# Reshaping a nanobody against bacterial adenine phosphoribosyltransferase

An isoleucine sits in a surface loop of bacterial adenine phosphoribosyltransferase, with several lysines nearby. This patch of the enzyme is the target of a 112-residue nanobody. Nothing here is measured: all structures and binding effects are predictions.

Target sequence: MKLEKIIRNVPNYPKKGILFRDITSLLENNKAFNFTIKKMKNITKKLIFTKIAAIESRGFVFASVLSYLTKKPLILIRKKNKLPGKTLVQKFKLEYGYDTIEVHKTSLKNSDKVLVIDDLIATGGTALAAAKLIERTKAKVTAFIFLIDLFDLPGNKKLKSKNYKTFSLIKFPGH

Starting nanobody: EVQLVESGGGLVQAGGSLRLSCVASGIDISTNQMAWYRQPPGNERDWVATIYGSSTKYADSVKGRFTVSRDNAKNTLYLQMNSLEPEDTATYYCWDYQKDIWGQGTLVTVSS

Computed backbone of the complex, before any changes:
Amino acid sequence: MKLEKIIRNVPNYPKKGILFRDITSLLENNKAFNFTIKKMKNITKKLIFTKIAAIESRGFVFASVLSYLTKKPLILIRKKNKLPGKTLVQKFKLEYGYDTIEVHKTSLKNSDKVLVIDDLIATGGTALAAAKLIERTKAKVTAFIFLIDLFDLPGNKKLKSKNYKTFSLIKFPGH
Amino acid sequence: EVQLVESGGGLVQAGGSLRLSCVASGIDISTNQMAWYRQPPGNERDWVATIYGSSTKYADSVKGRFTVSRDNAKNTLYLQMNSLEPEDTATYYCWDYQKDIWGQGTLVTVSS
């Protein structure tokens, strides 16, 4: 199955000059979604991890199914003020301004090996911030799994240069 | 610069044992997720075992018979293979997940 053909491409969304890779067409196609989950699950079979971390919000879709299939706890990494209670906070730079992600203080410990799931890797800011957040607990990052690698943007290369293992199912140009 | 070199393969009768070695250079394997794979004649590479820190994981076909281990002082990964069967005949490779680097392989032949 060619997943690249299932992804709806939306030109000039949300702004002129952006080519948005809309995963909703994949999610609404049960055969494509099942195929995607099978591919990600097969990657997990060969990896050692104790927990799955999902990056808000499209990462939740794939990570929750993988958590169920692998029987590993699901840890949510969310934007600022989306998690109640005590959190660890990581700020990171955007093209314009900053953003923040958080995880519960009690979710991770130094014995944990964390598999990180998101739908897409682009510039790498969110993924690197997630890795830093996890490592501040003394846990380790096992790998990243993405559905889409925007391969002419720097994100995947940045992760690899910091000795993180990455997997992706689909490659698109960033433009 | 980074190199993985497997050794210890050979011919063995069914029920026998071998220990494979993978010597790493240019990388510290104690911090990386490492694996053993095997390629049976005429087939694709199959996953055998993974080690990450002190944790290990095995393919169902080898669980209970094979043990992966590591000697950090020698920067060497091991695969102890016991109760060998003819179906274990393959070229065995070590793999570094972070560096995406394979060794050259070592051939194991299990005769009936």

Numbering runs sequentially along each chain, with no antibody scheme. The isoleucine is target I48, and the nanobody surrounds it with Q33 from CDR1 and T50, Y52, S55 and K57 from CDR2. Framework W47 rests on target K46, while CDR3 reaches target N163, K165 and F167. Every substitution is in the nanobody, and each mutant is built on and compared with the best design so far, called the reference.

1. Is T50->I/I51->Y/S55->G an improvement or a regression? A large predicted regression. In the reference, T50 hydrogen-bonds to the backbone of target K46, and all three CDR2 residues touch target I48, I51 only faintly. Isoleucine cannot make that side-chain bond and glycine offers little to pack with. The mutant has no reliable pose, however, so these are only possible causes.

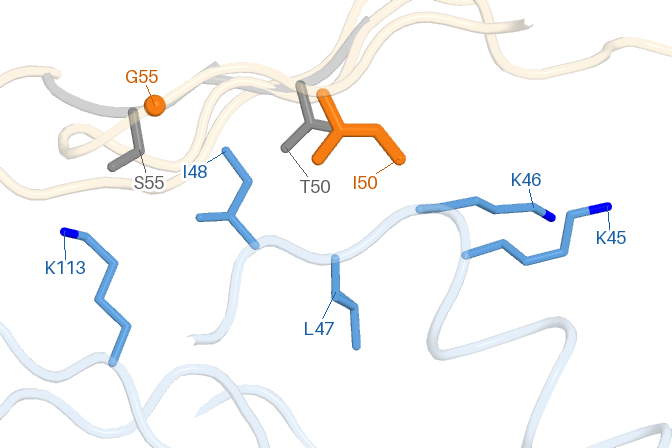
T50->I and S55->G laid onto the reference pose near target K46, L47 and I48, with old side chains gray, new ones orange and target residues blue. These views use one predicted model apiece and draw its polar contacts as dashes; some don't hold up in repeat predictions, and the text doesn't count them.

2. What is the expected effect of I51->L/Q98->A/D100->L? Binding is likely much impaired, and no convincing complex emerges. Besides altering I51, the mutant trims Q98, which lies against target N163, and removes the D100 salt bridge to target K165. Losing that charge pair may matter, but it is not tested alone.

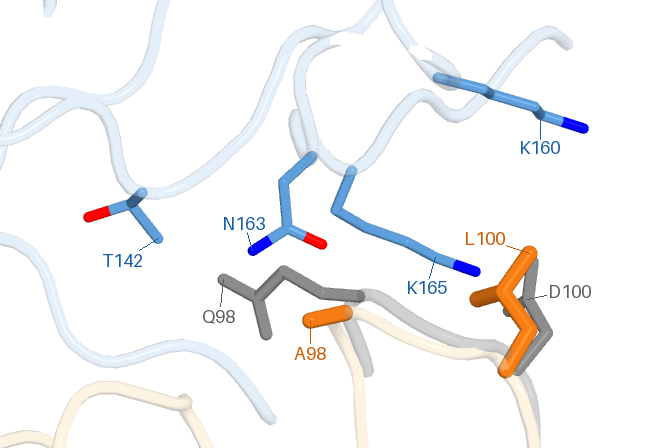
D100->L and Q98->A overlaid on the reference pose, near target N163 and K165.

3. Does N32->D/K99->S/D100->W improve recognition of the target? No, predicted recognition worsens sharply. N32 in CDR1 and K99 in CDR3 only graze target N163 in the reference, while D100 again gives up its charge. That makes D100 a suspect, though the mutant's placement is too uncertain to tell.

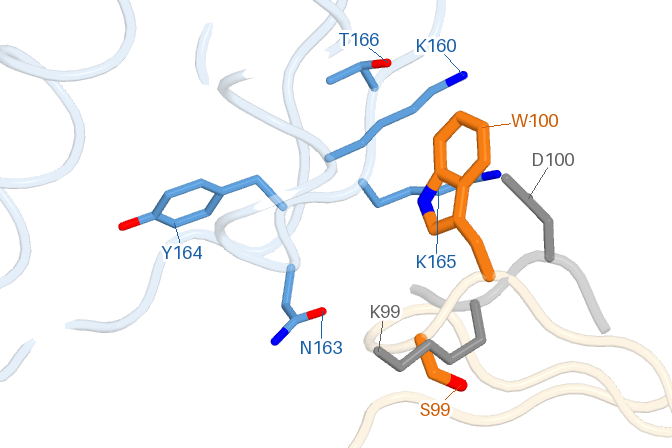
D100->W and K99->S, with target K160, N163 and K165.

4. Is binding enhanced by Y52->F? Yes, it is predicted to be. The ring still packs against target I48, K113, K140 and T142, but the hydrogen bond to the V141 backbone goes. Meanwhile nanobody Q33 gains a bond to the target T142 backbone, and Y97 gains contact with target K165. Ring packing seems to count for more than the hydroxyl, and this mutant becomes the reference.

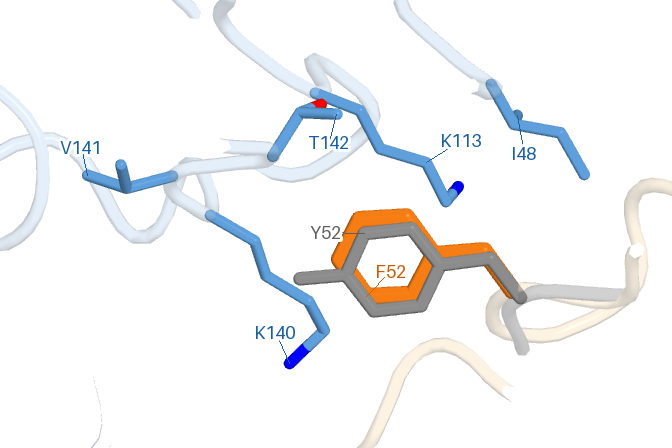
Y52->F among target I48, K113, K140, V141 and T142.

5. Is binding diminished by S55->D? No, it is computed to be about the same. Aspartate keeps the contact with target I48 and adds a salt bridge to K113, while nanobody N32 loses a hydrogen bond to target N163. Surface salt bridges compete with water, which may explain the lack of gain. S55 stays.

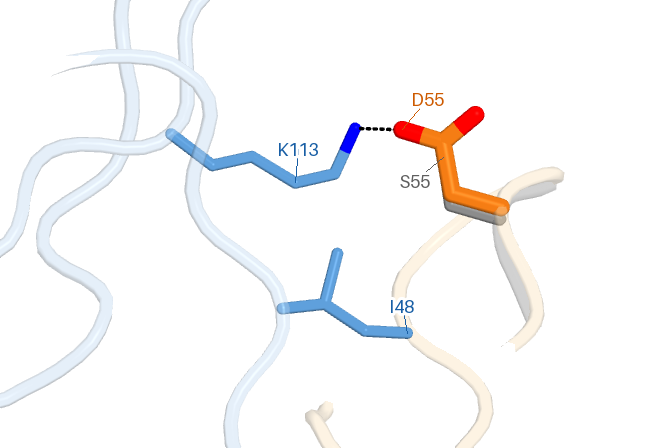
S55->D beside target I48 and K113.

6. Which binds more strongly, F52->W/Y97->I/Q98->F or the reference? The mutant, by prediction. W52 presents a larger ring to the same target residues. In CDR3, I97 keeps contact with target K165 but loses the tyrosine's contacts with K46, L47 and F167, and F98 merely brushes the surface around N163. Nanobody W47, W95 and K99 gain packing on target K45, K165 and N163, respectively. This comparison cannot divide the credit, and all three substitutions carry forward.

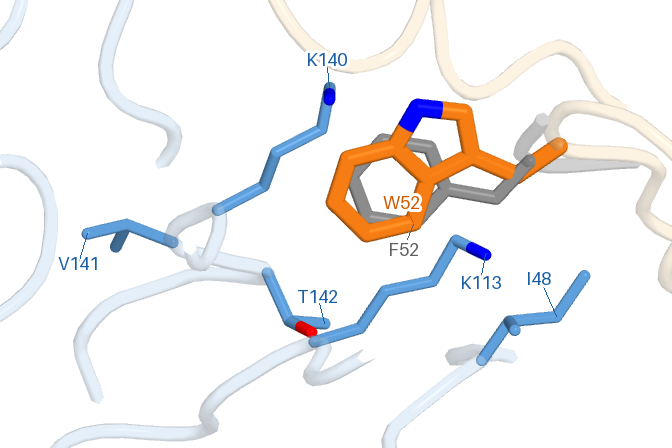
F52->W with target I48, K113, K140 and T142.

7. Is Q33->E/T56->S/I97->L a step forward or back? A long step back in predicted binding, with no trustworthy pose. Q33 hydrogen-bonds to the target backbone at I48 and T142, and glutamate, though similar in shape, lacks its amide donor. That could be costly, but so could reshaping I97 against target K165. T56 only skims target I48.

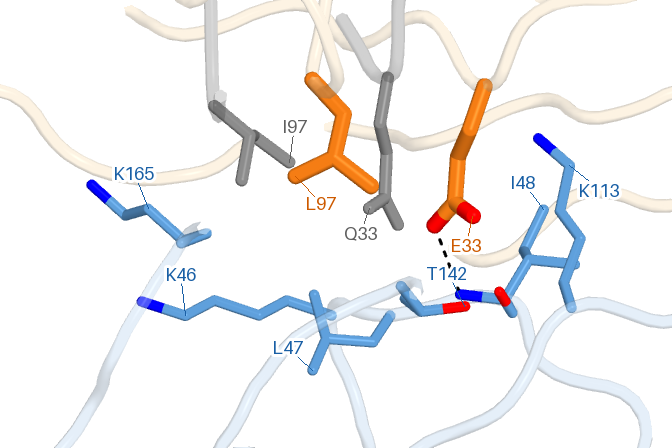
Q33->E and I97->L near target L47, I48, T142 and K165.

8. What should we expect from K99->R? Likely improved binding. Arginine still packs on target N163, though without lysine's hydrogen bond. Nanobody K57 shifts its packing from target K45 to L47, and Y37 loses a bond to target K46. The flat guanidinium group may sit better against N163, but the contacts do not clearly explain the gain. R99 joins the reference.

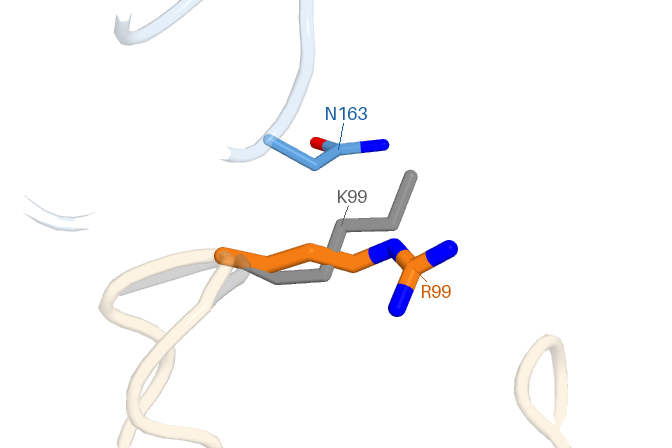
K99->R next to target N163.

9. Does Q33->F/W52->Y/D100->W improve recognition? No, it is modelled as far worse, and the binding mode is unresolved. The mutant removes the groups that bond to the target's I48 and T142 backbone and pair with its K165, and it shrinks the ring at position 52. Any or all of these could be responsible.

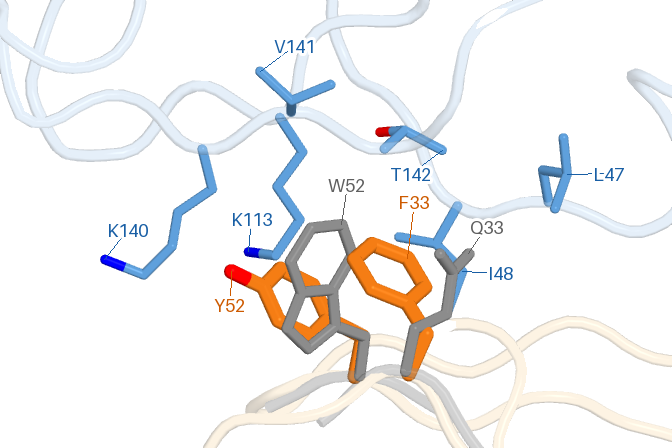
W52->Y and Q33->F superimposed on the reference pose, near target I48, K113 and T142.

10. Is binding enhanced by T56->Y/K57->D/I97->Q? No, the prediction is greatly diminished binding, without a dependable pose. K57 bonds to the target backbone at T44 and L47 and lies along L47 and I48. Aspartate is too short to copy this and would probably repel backbone carbonyls. The bulkier Y56, and a polar Q97 where isoleucine packed on target L47 and K165, may also contribute.

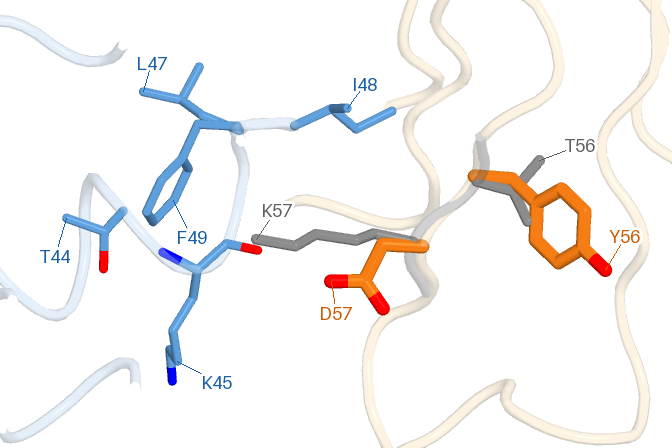
K57->D and T56->Y placed on the reference pose, near target T44, L47 and I48.

11. Is binding diminished by W52->F? Yes, predicted binding drops, so W52 stays. Phenylalanine touches the same target residues, I48, K113, K140 and T142. Nanobody K57 loses its packing on target L47, while Y37 and W95 pick up target K46. This isolates one substitution from mutant 6 and suggests that the broader indole better covers the isoleucine and the lysines' hydrocarbon stems.

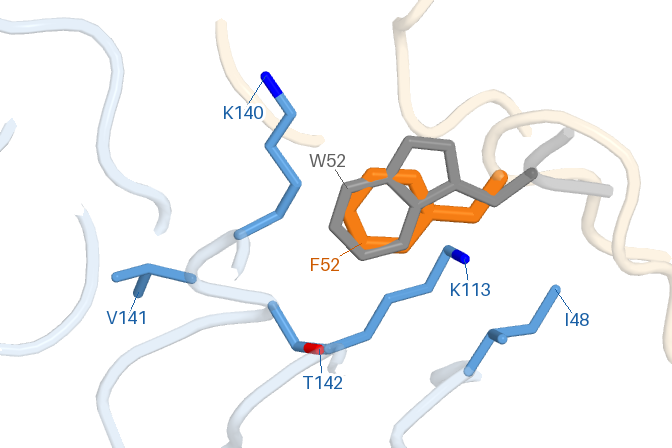
W52->F against target I48, K113, K140 and T142.

12. Which is the stronger binder, S55->F or the reference? Neither; they look equivalent in the prediction. Phenylalanine keeps target I48 and also reaches the target's T50 and K113. As with aspartate, extra contact here brings no evident benefit, and serine is retained.

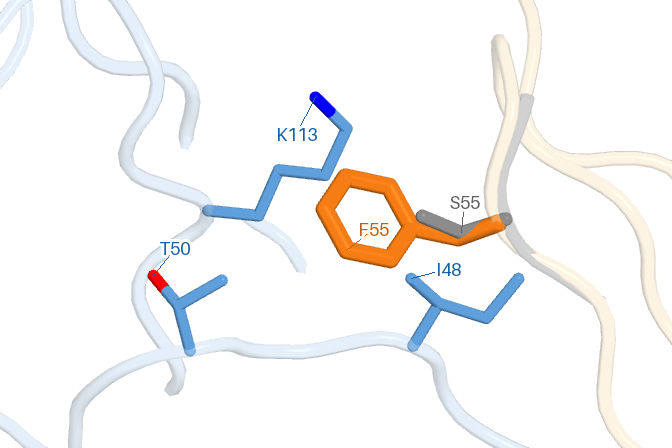
S55->F with target I48, T50 and K113.

13. Is W52->F/F98->I/R99->Y an improvement or a regression? A large regression, as computed. F52 keeps its target neighbors, I98 packs on target N163, and Y99 makes only glancing contact where arginine packed. Nanobody K57 and W95 lose packing on target L47 and K165, respectively. Since W52->F alone costs less, the CDR3 pair probably adds to the loss.

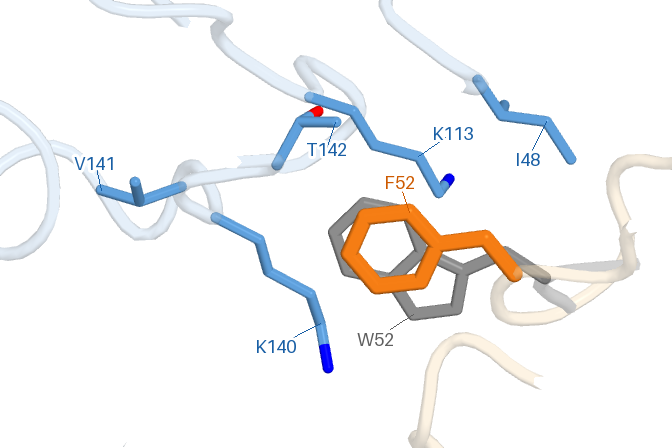
W52->F, one of this mutant's substitutions, beside target I48, K113 and K140.

14. What is the expected outcome of S55->G? Binding is likely impaired, and S55 stays. Serine packs on target I48, whereas glycine hardly reaches it. Since aspartate and phenylalanine are both tolerated, the position seems to need some side chain, either to cover I48 or to limit the loop's flexibility.

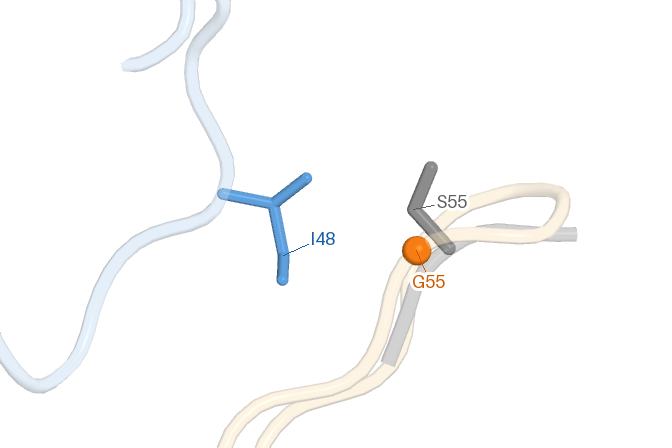
S55->G next to target I48.

15. Does N32->D improve recognition? No, predicted recognition is essentially unchanged, and N32 is kept. Neither residue makes lasting contact with the target. Elsewhere, nanobody K57 trades target L47 for K45, and W95 gains target F167. This hints that mutant 3 suffered from its other substitutions, although the background differs.

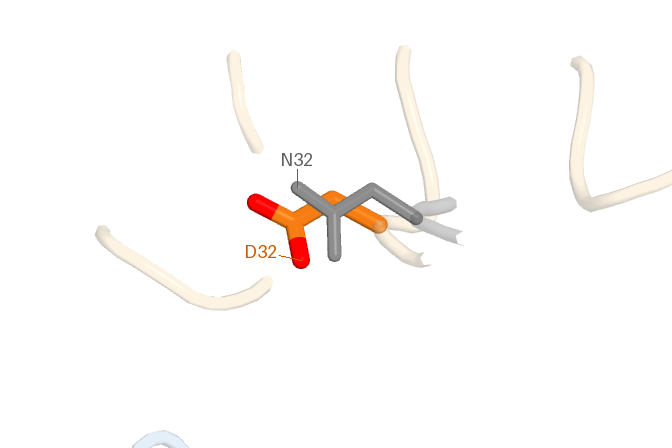
N32->D, with no target residue close enough to draw.

The best design overall is mutant 8, which differs from the start by Y52->W/Y97->I/Q98->F/K99->R. It is predicted to bind far better than the start, with a confidently modelled interface.

Final nanobody: EVQLVESGGGLVQAGGSLRLSCVASGIDISTNQMAWYRQPPGNERDWVATIWGSSTKYADSVKGRFTVSRDNAKNTLYLQMNSLEPEDTATYYCWDIFRDIWGQGTLVTVSS

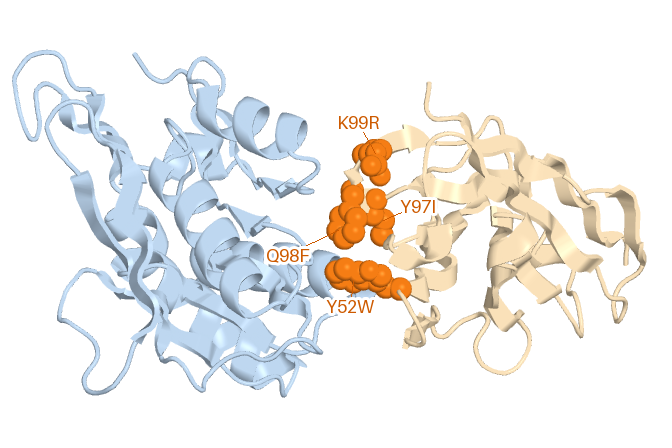
The final complex, with the target pale blue, the nanobody pale orange and the changed side chains as orange spheres.

What does this target want? The predictions favor a large aromatic at nanobody position 52, against target I48, K113, K140 and T142: tryptophan beats phenylalanine, which beats tyrosine. They prefer arginine to lysine at 99, beside target N163. At 55 they accept serine, aspartate or phenylalanine, but disfavor glycine.

The favored design also grips the target backbone through the polar side chains of Q33, T50 and K57, and pairs D100 with target K165. Nanobody W47 packs on target K45 and K46, W95 on K165, and I97 on L47 and K165. Every mutant that replaces Q33, T50, K57 or D100 fares much worse in the predictions, though always with other substitutions alongside. The cautious course is to preserve those hydrogen-bonding groups and charges, and to avoid swapping them for hydrophobic bulk or turning Q33 or K57 acidic.